# Editing a nanobody against cold shock-like protein CspA

The target is the bacterial cold shock-like protein CspA: MSNQREFGIVKWFNNDKGFGFISPEAGGKDLFAHYSEISGSGHRSLEENQRVSYIAAAGQKGPQATAIEVA

The starting nanobody, numbered sequentially along its chain: QLQLVESGGGLVQPGGSLRLSCEASGFTDGLSFTGWYRQAPGKQRELVAFILDDGSKKYADSVKGRFTISRDNAKNTVYLQMNSLRPEDTAIYYCAKTVIVSVGDSYEVEEYWGKGTPVTVSS

A model of the two together, with the target as the first chain:
């Protein structure tokens, strides 16, 4: 069980649909990123190649990024 | 066979209501997004509403407060309740399902569309 923040790079994010994927810096499977998990106020979007931190959680078909913050 | 079938469209007076249904068949489990789009004659197709498997919802500004997206998992059906309809809501309404599948260490996205259900708002 991990509450540690991990770092990753936004692979891509679709602002219209509100989701995208993050490639973990430590390697391994990409993480699903939903706009509702982006921390902070205002604009809840990510840009390709942004470095982010997150807390990994189990998803339906693999890891999901939660508590996403732009690093 | 993977299919999306829209229903519930028709002719309605301004101020009226319609409930669209999108029944999915042949889809297996997985992370997915179901959305409604619409296309009026001479215009580009535009997003109306989304719902994710976890119940998260997003609406176009033009329909917020008037339209509600919902899901009945037992029936594999997503609904669009359209209230306070206006003539500018006239369009063909399309259901689309975006499915996220794992391929190796990546995710891939597959998108499926229905044939559309026409909605006309006019006296």
């Amino acid at each position: 069980m991990s509450n540690q923040r991990e770092f990753g790079i936004v692979k891509w994010f679709n602002n219209d649909k509100g989701f995208g994927f993050i490639s973990p810096e430590a390697g391994g499977k990409d993480l699903f990123a939903h706009y509702s998990e982006i921390s902070g106020s205002g604009h809840r979007s990510l840009e390709e190649n942004q470095r982010v931190s997150y807390i990994a959680a189990a998803g339906q078909k693999g890891p999901q990024a939660t508590a996403i913050e732009v690093a | 066979q993977l299919q999306l079938v829209e229903s519930g469209g028709g002719l309605v007076q301004p101020g009226g209501s319609l409930r669209l249904s999108c029944e999915a068949s042949g889809f297996t489990d997985g992370l997915s997004f179901t959305g409604w789009y619409r296309q009026a004659p001479g215009k580009q197709r535009e997003l109306v509403a989304f719902i994710l498997d976890d119940g998260s919802k997003k609406y176009a500004d033009s329909v917020k407060g008037r339209f509600t997206i919902s899901r009945d998992n037992a029936k594999n059906t997503v609904y669009l309740q359209m209230n306070s309809l206006r003539p500018e809501d006239t369009a063909i309404y399309y259901c689309a399902k975006t499915v996220i599948v794992s391929v190796g260490d990546s995710y891939e996205v597959e998108e499926y569309w229905g044939k559309g259900t026409p909605v006309t708002v006019s006296s």

Nothing here is measured: every structure and every change in binding is a model's prediction.

## 1. K58G and Y107W

The starting binder has no reliable placement on the target, so neither K58 in CDR2 nor Y107 in CDR3 has assignable contacts. What do K58G and Y107W do to affinity?

Predicted affinity decreases, and the start remains the baseline. The mutant cannot be placed reliably either, so no contacts explain the decline.

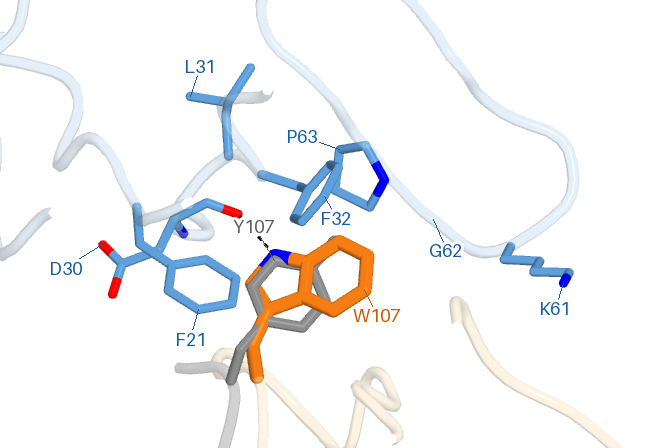
Y107W near target F21, F32 and P63, with the old side chain gray, the new one orange and target residues blue. These views use one predicted model apiece and draw its polar contacts as dashes; the text counts only contacts that most of the models share.

## 2. T98L and G104D

Two other CDR3 positions also lack known partners. Is binding preserved, improved or reduced when T98L adds a hydrophobic side chain and G104D adds a charge?

Reduced, the model predicts, and neither edit is kept. There is still no dependable complex from which to infer a cause.

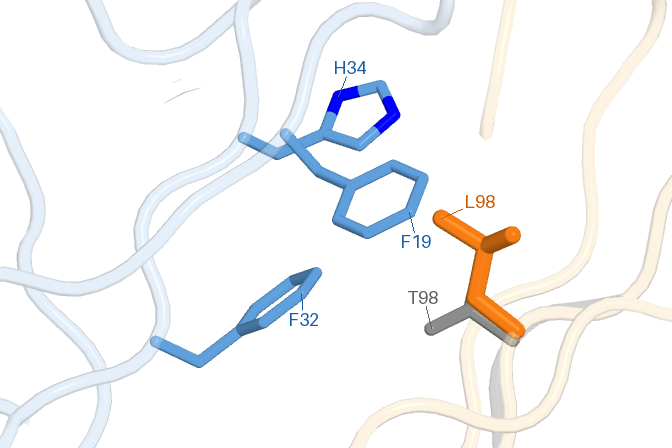
T98L near target F19, F32 and H34, with the old binder laid onto the new pose.

## 3. Y107V and E111Q

In the same unplaced CDR3, Y107V removes a ring and E111Q a negative charge. Is binding better, or not?

No, it is predicted to be worse. The placement stays too uncertain to say why, and the baseline stands.

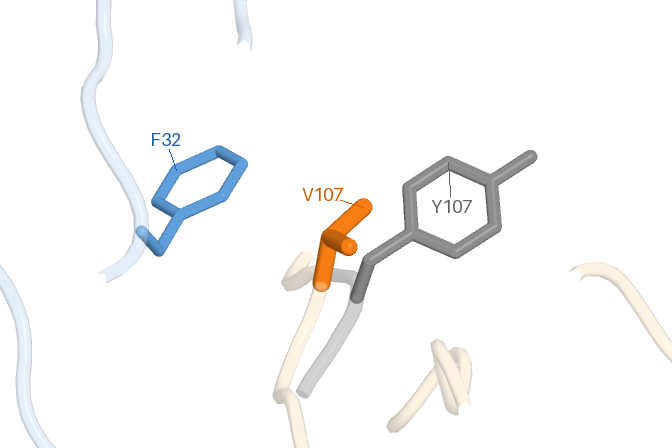
Y107V near target F32, with the old binder laid onto the new pose.

## 4. T98D and S102F

T98D and S102F replace two small CDR3 residues, neither with defined contacts, with an acid and an aromatic ring. How does affinity respond?

Predicted affinity increases greatly, and this mutant becomes the baseline. The binder now has a well-defined pose, with D98 forming a salt bridge to target K17 and F102 lying against target K29 and P63. A charge pair and a ring resting on proline and lysine carbons plausibly anchor the loop, though neither edit can be credited alone.

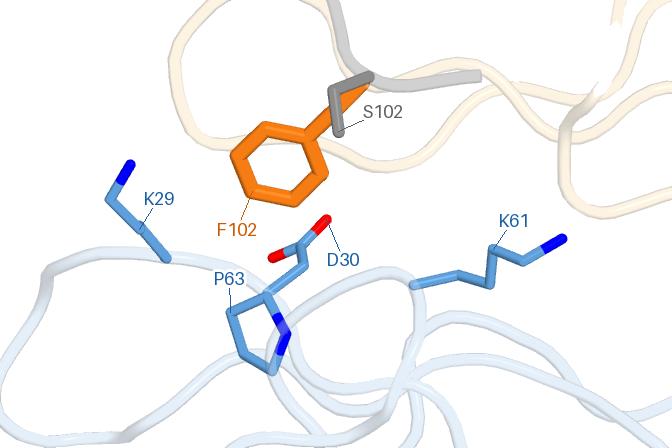
S102F near target K29, D30, K61 and P63.

## 5. L31Y, F102D, S106N and E111R

Binder L31 in CDR1 touches target F32 and K61. In CDR3, F102 meets target K29 and P63, S106 grazes target K11 and D30, and E111 pairs with target K17. Is binding preserved, improved or reduced following L31Y, F102D, S106N and E111R?

Sharply reduced in the prediction, so the baseline stays. The defined pose is gone. Arginine may repel target K17, and aspartate cannot supply a ring's packing surface, but four simultaneous edits obscure the cause.

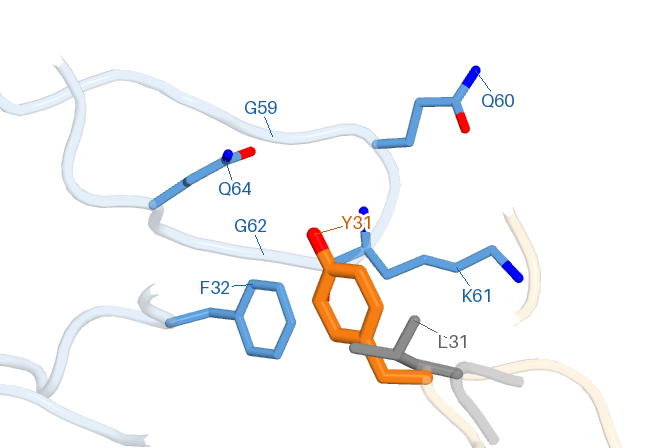
L31Y near target F32, K61 and Q64, with the mutant laid onto the earlier pose.

## 6. F50I, D98L, Y107L and E108W

Binder F50 in CDR2 rests on target K17 and F19, while D98 and E108 form salt bridges to target K17 and K11, respectively. Binder Y107 nestles among target F21, D30, L31, F32 and P63, hydrogen bonding with D30 and P63. Is binding better after F50I, D98L, Y107L and E108W?

No, computed binding is far worse, and the edits are dropped. No reliable pose remains, probably because hydrophobic replacements cannot form the salt bridges or reproduce the flat rings at 50 and 107.

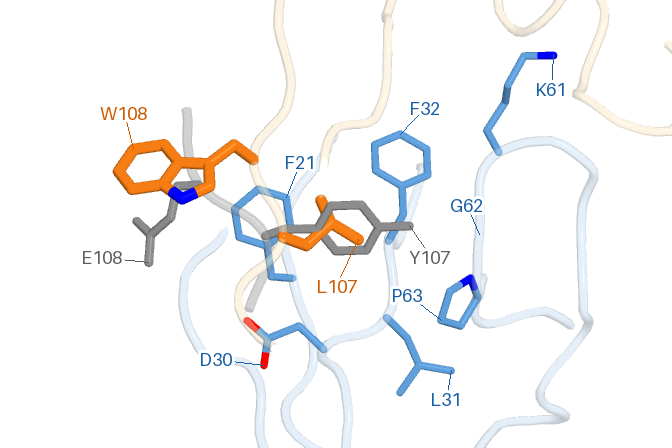
Y107L and E108W near target F21, D30, F32 and P63.

## 7. F33V and K58G

Binder F33 in CDR1 contacts target F19 and F32, and binder K58 lies against target D16, K17 and Y35. What effect do F33V and K58G have on affinity?

Modelled affinity decreases, leaving the baseline in place. V33 makes no lasting contact, and G58 only brushes target Y35. Binder F50 shifts from target F19 to Y35, and binder I100 picks up target F32, but these adjustments apparently fail to make up for shortening both side chains.

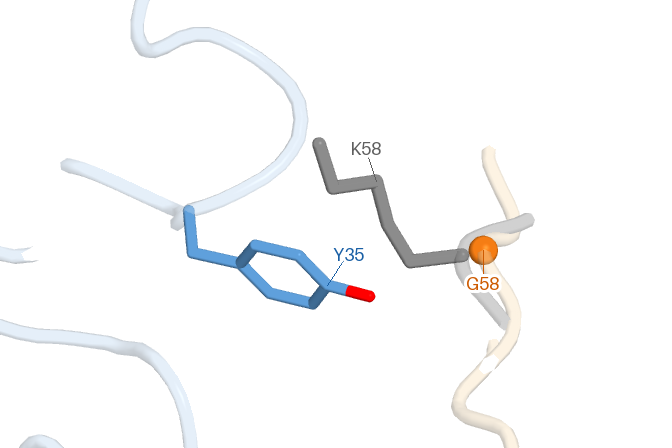
K58G near target Y35, with the old binder laid onto the new pose.

## 8. E108D and V109L

In CDR3, E108 pairs with target K11, and V109 sits on target W12 and F21. Do the conservative edits E108D and V109L preserve, improve or reduce binding?

They reduce predicted binding and are set aside. Neither new residue holds a steady contact. Aspartate may be too short to reach the lysine, and leucine may branch in the wrong place for this aromatic surface. Similar chemistry does not guarantee a similar fit.

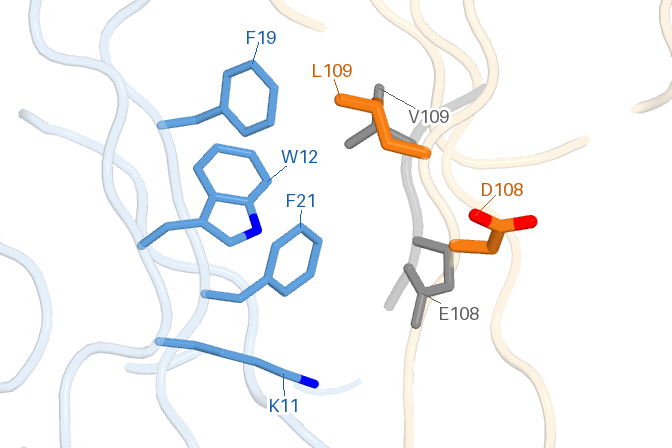
V109L and E108D near target K11, W12, F19 and F21.

## 9. D105A and S106P

CDR3 residue D105 touches target G28 and K29, and its backbone hydrogen bonds to that of target D30. Its neighbor S106 skims target K11 and D30. Is binding better after D105A and S106P, or not?

It is predicted to be far worse, and the baseline holds. The binder no longer settles reliably. Proline restricts the backbone and lacks an amide hydrogen, so it may distort this stretch, although the alanine could also contribute.

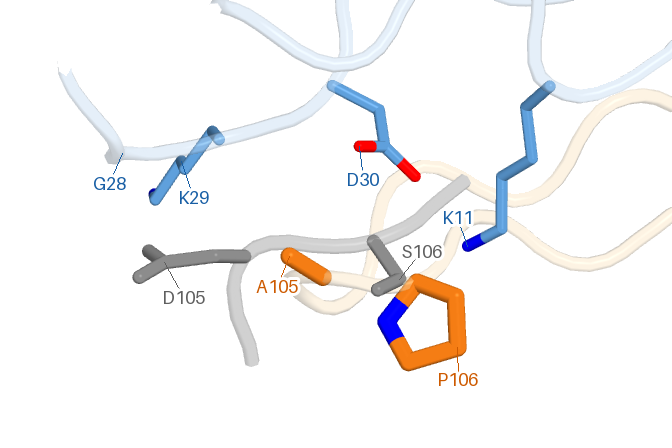
D105A and S106P near target K11, G28, K29 and D30.

## 10. F50Y, L52N, D98W and Y107N

In CDR2, F50 and L52 both touch target F19. Binder F50 and D98 engage target K17, and Y107 occupies the patch around target F21, F32 and P63. What happens to affinity with F50Y, L52N, D98W and Y107N?

Predicted affinity falls steeply, and nothing is carried forward. The pose becomes uncertain. Losing a salt bridge while placing small polar asparagines against aromatic surfaces is a likely explanation.

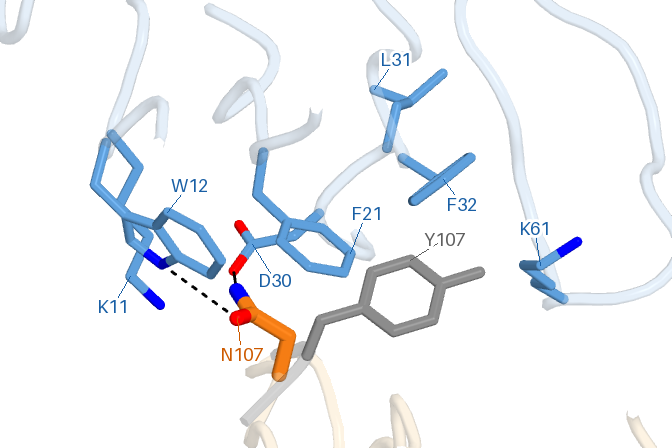
Y107N near target W12, F21, D30 and F32.

## 11. L31E, F50D, D98E and Y107N

Binder L31 meets target F32 and K61, F50 meets target K17 and F19, D98 pairs with target K17, and Y107 covers target F21 and F32. Is binding preserved, improved or reduced following L31E, F50D, D98E and Y107N?

Greatly reduced, by prediction, with no trustworthy pose and no change of baseline. Acids might seem suited to nearby lysines, but three packing residues turn polar at once, probably costing the target's rings their hydrophobic partners.

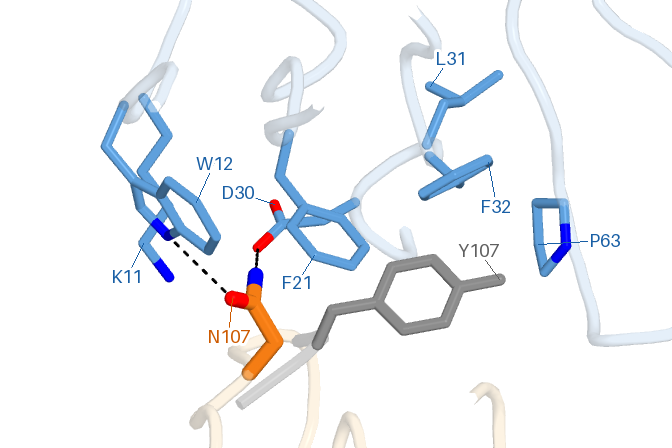
Y107N near target K11, F21, F32 and P63.

## 12. L31I, L52Y, K57T and Y107W

Binder L31 touches target F32 and K61, L52 touches target F19, and Y107 lies among target F21, F32 and P63. K57 in CDR2 has no steady partner. Is binding better after L31I, L52Y, K57T and Y107W?

Better, yes, in the model, and all four edits enter the baseline. I31 keeps the same partners, Y52 reaches target K17, H34 and Y35, and T57 makes no lasting contact. W107 contacts target F21, D30, F32, G62 and P63, hydrogen bonding to the backbones of D30 and P63.

The larger rings plausibly cover more surface, though no edit is isolated. Y107W also appears in the first mutant, so its value may depend on the surrounding sequence.

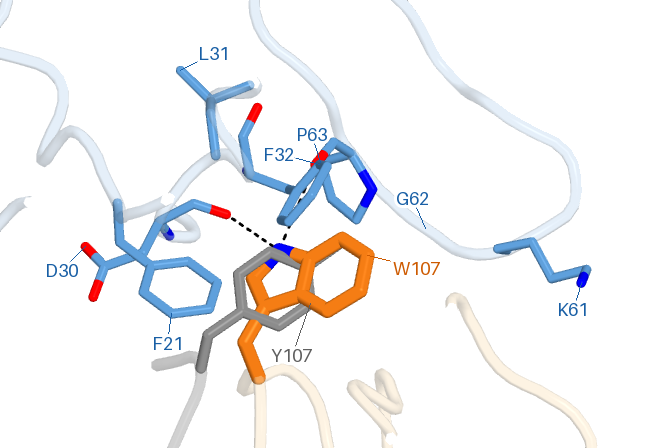
Y107W near target F21, D30, F32, G62 and P63.

## 13. K58G and D105T

Binder K58 now hydrogen bonds to the backbone of target D16, and D105 forms a salt bridge with target K29. How do K58G and D105T affect affinity?

Predicted affinity increases, making this the baseline. G58 has no steady partner, while T105 rests on target K29 and makes a backbone-to-backbone hydrogen bond with target D30. Binder D29 gains a salt bridge to target K61, framework L47 meets target K17, and binder F33 leaves target F19 and F32 for K17.

A broader resettling of the interface may outweigh the lost bonds. K58G appears in two earlier declines, so glycine is not evidently helpful by itself.

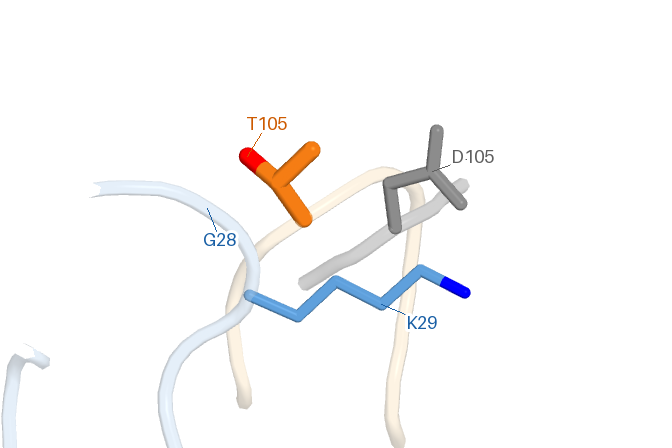
D105T near target G28 and K29.

## 14. Y52I and F102W

Binder Y52 lies on target F19 and H34 and hydrogen bonds to the backbone of target K17. F102 covers target K29, G62 and P63. Is binding preserved, improved or reduced following Y52I and F102W?

Much reduced, the model says, and the baseline stays. I52 retains only target H34. W102 keeps its predecessor's partners, but binder T105 loses its hold on target K29 and D30. Either the missing tyrosine or a bulkier ring displacing CDR3 could be responsible.

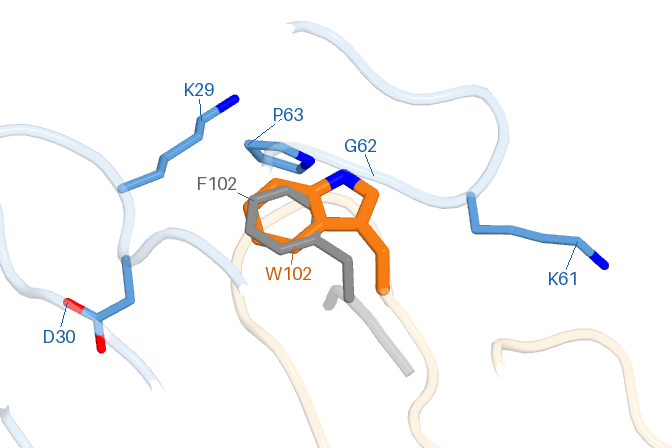
F102W near target K29, G62 and P63.

## 15. Y52I and W107R

Binder Y52 engages target K17, F19 and H34, while W107 spans target F21, D30 to F32, and K61 to P63. Is binding better after Y52I and W107R, or not?

No, it is expected to be far worse, and both edits are discarded. The complex loses its defined arrangement. Two rings vanish together, and a flexible, charged arginine probably suits this largely nonpolar patch poorly.

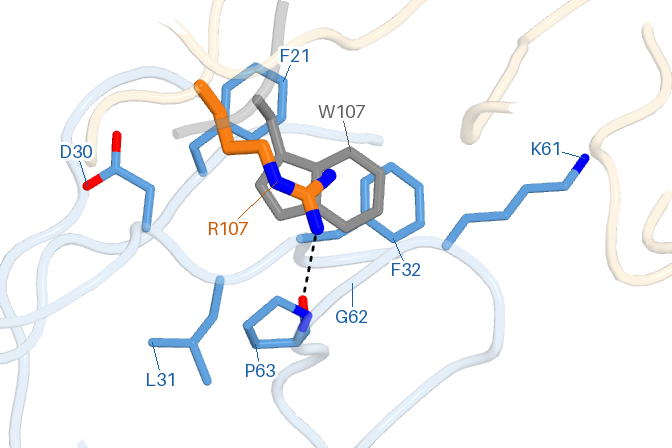
W107R near target F21, F32, K61 and P63.

## 16. F33V and F102L

Binder F33 touches target K17, and F102 sits against target K29, G62 and P63. What do F33V and F102L do to affinity?

Computed affinity drops sharply, so the baseline is unchanged. V33 still reaches target K17, but L102 only grazes its surroundings, and binder W107 loses its hydrogen bond to target P63. Leucine may be too small to brace CDR3, although F33V could share the blame.

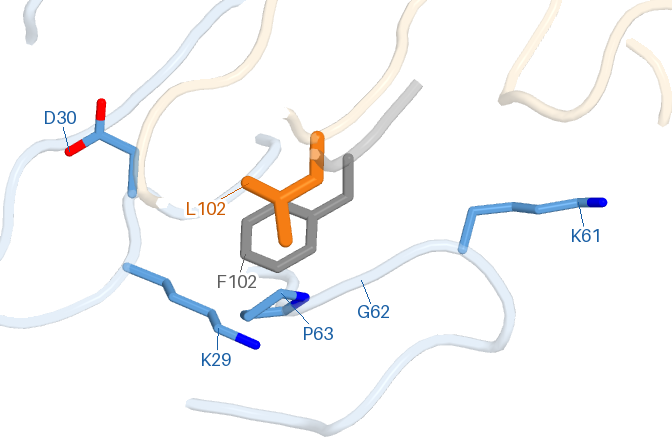
F102L near target K29, D30, G62 and P63.

## 17. G30F, F50D, Y52F and D98G

Binder G30 in CDR1 brushes target K61, and F50 rests on target Y35. Binder Y52 bonds to the backbone of target K17, whose charge pairs with D98. Do G30F, F50D, Y52F and D98G preserve, improve or reduce binding?

They greatly reduce predicted binding, and none is kept. The F30 backbone bonds to target K61, and D50 forms a salt bridge with target K17. However, F52 loses the hydrogen bond while keeping target F19 and H34, G98 has no steady contact, and binder D29 parts from target K61. The new bonds apparently cannot replace the old network.

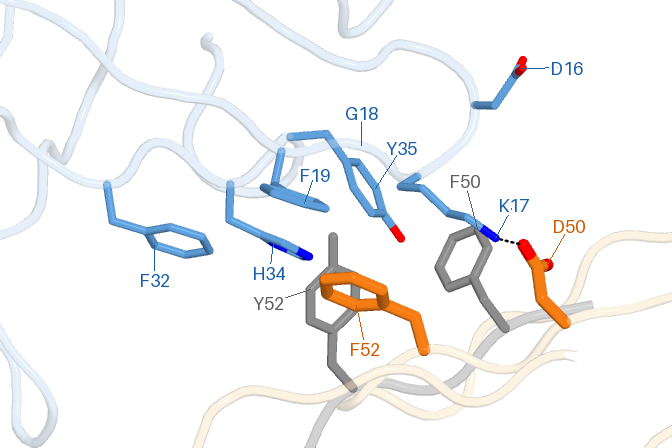
Y52F and F50D near target K17, F19, H34 and Y35.

## 18. S56T and W107M

S56 in CDR2 lightly touches target H34 and Y35, and binder W107 bridges target F21 and F32 to the loop at K61 to P63. Is binding better after S56T and W107M?

No, the prediction is far worse, and the baseline stands. T56 sits more firmly on the same partners. M107 keeps target F21 and D30 to F32 but loses K61 to P63, suggesting that a slender chain cannot span the site as a broad ring does. A cost from S56T is not excluded.

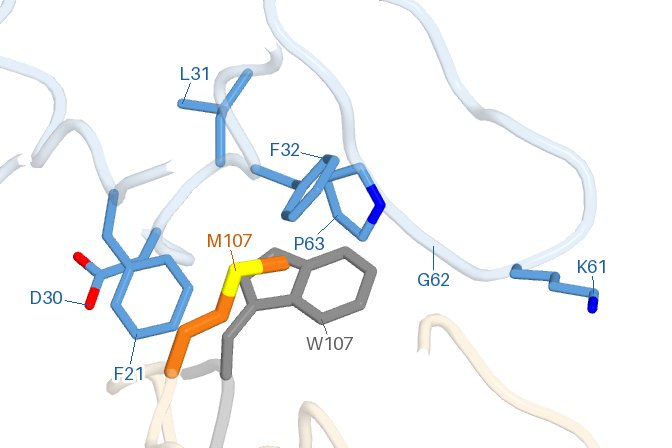
W107M near target F21, F32, K61 and P63.

## What CspA wants from a binder

The best design by prediction is mutant 13, which far outranks the start and carries L31I, L52Y, K57T, K58G, T98D, S102F, D105T and Y107W.

Its sequence: QLQLVESGGGLVQPGGSLRLSCEASGFTDGISFTGWYRQAPGKQRELVAFIYDDGSTGYADSVKGRFTISRDNAKNTVYLQMNSLRPEDTAIYYCAKDVIVFVGTSWEVEEYWGKGTPVTVSS

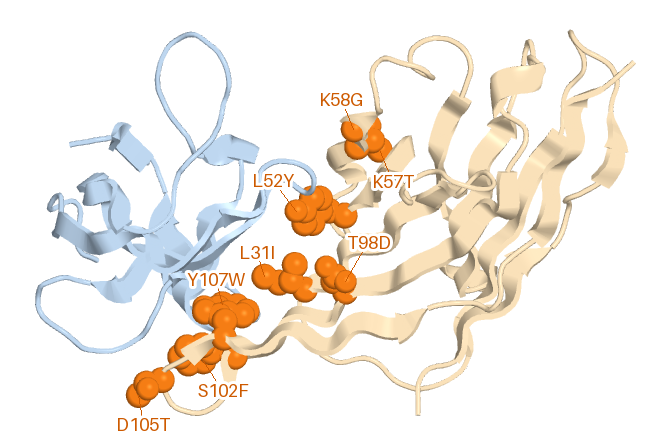
The final complex, with the target pale blue, the binder pale orange and side chains that differ from the start as orange spheres.

The predictions favor a CDR3 that covers the target's exposed rings and adjoining loops. Tryptophan at 107 spans target F21, F32 and P63 and bonds to the backbone, while phenylalanine at 102 fits against target K29, G62 and P63. Branched hydrophobic residues, I100 and V109 with I31 from CDR1, cover target W12, F19, F21 and F32. In CDR2, tyrosine at 52 offers a ring to target F19 and H34 plus a hydrogen bond to K17, and F50 meets target Y35.

Around this core, the models favor acids facing lysines: binder D98 and E111 at target K17, and binder D29 at target K61. Backbone bonds from binder T105 and T57 reach target D30 and Y35.

The predictions disfavor mutants that remove the rings at 52, 102 or 107, enlarge 102, put proline at 106, or remove the acids facing target K17. Because every mutant combines edits, these preferences remain inferences about residues acting together.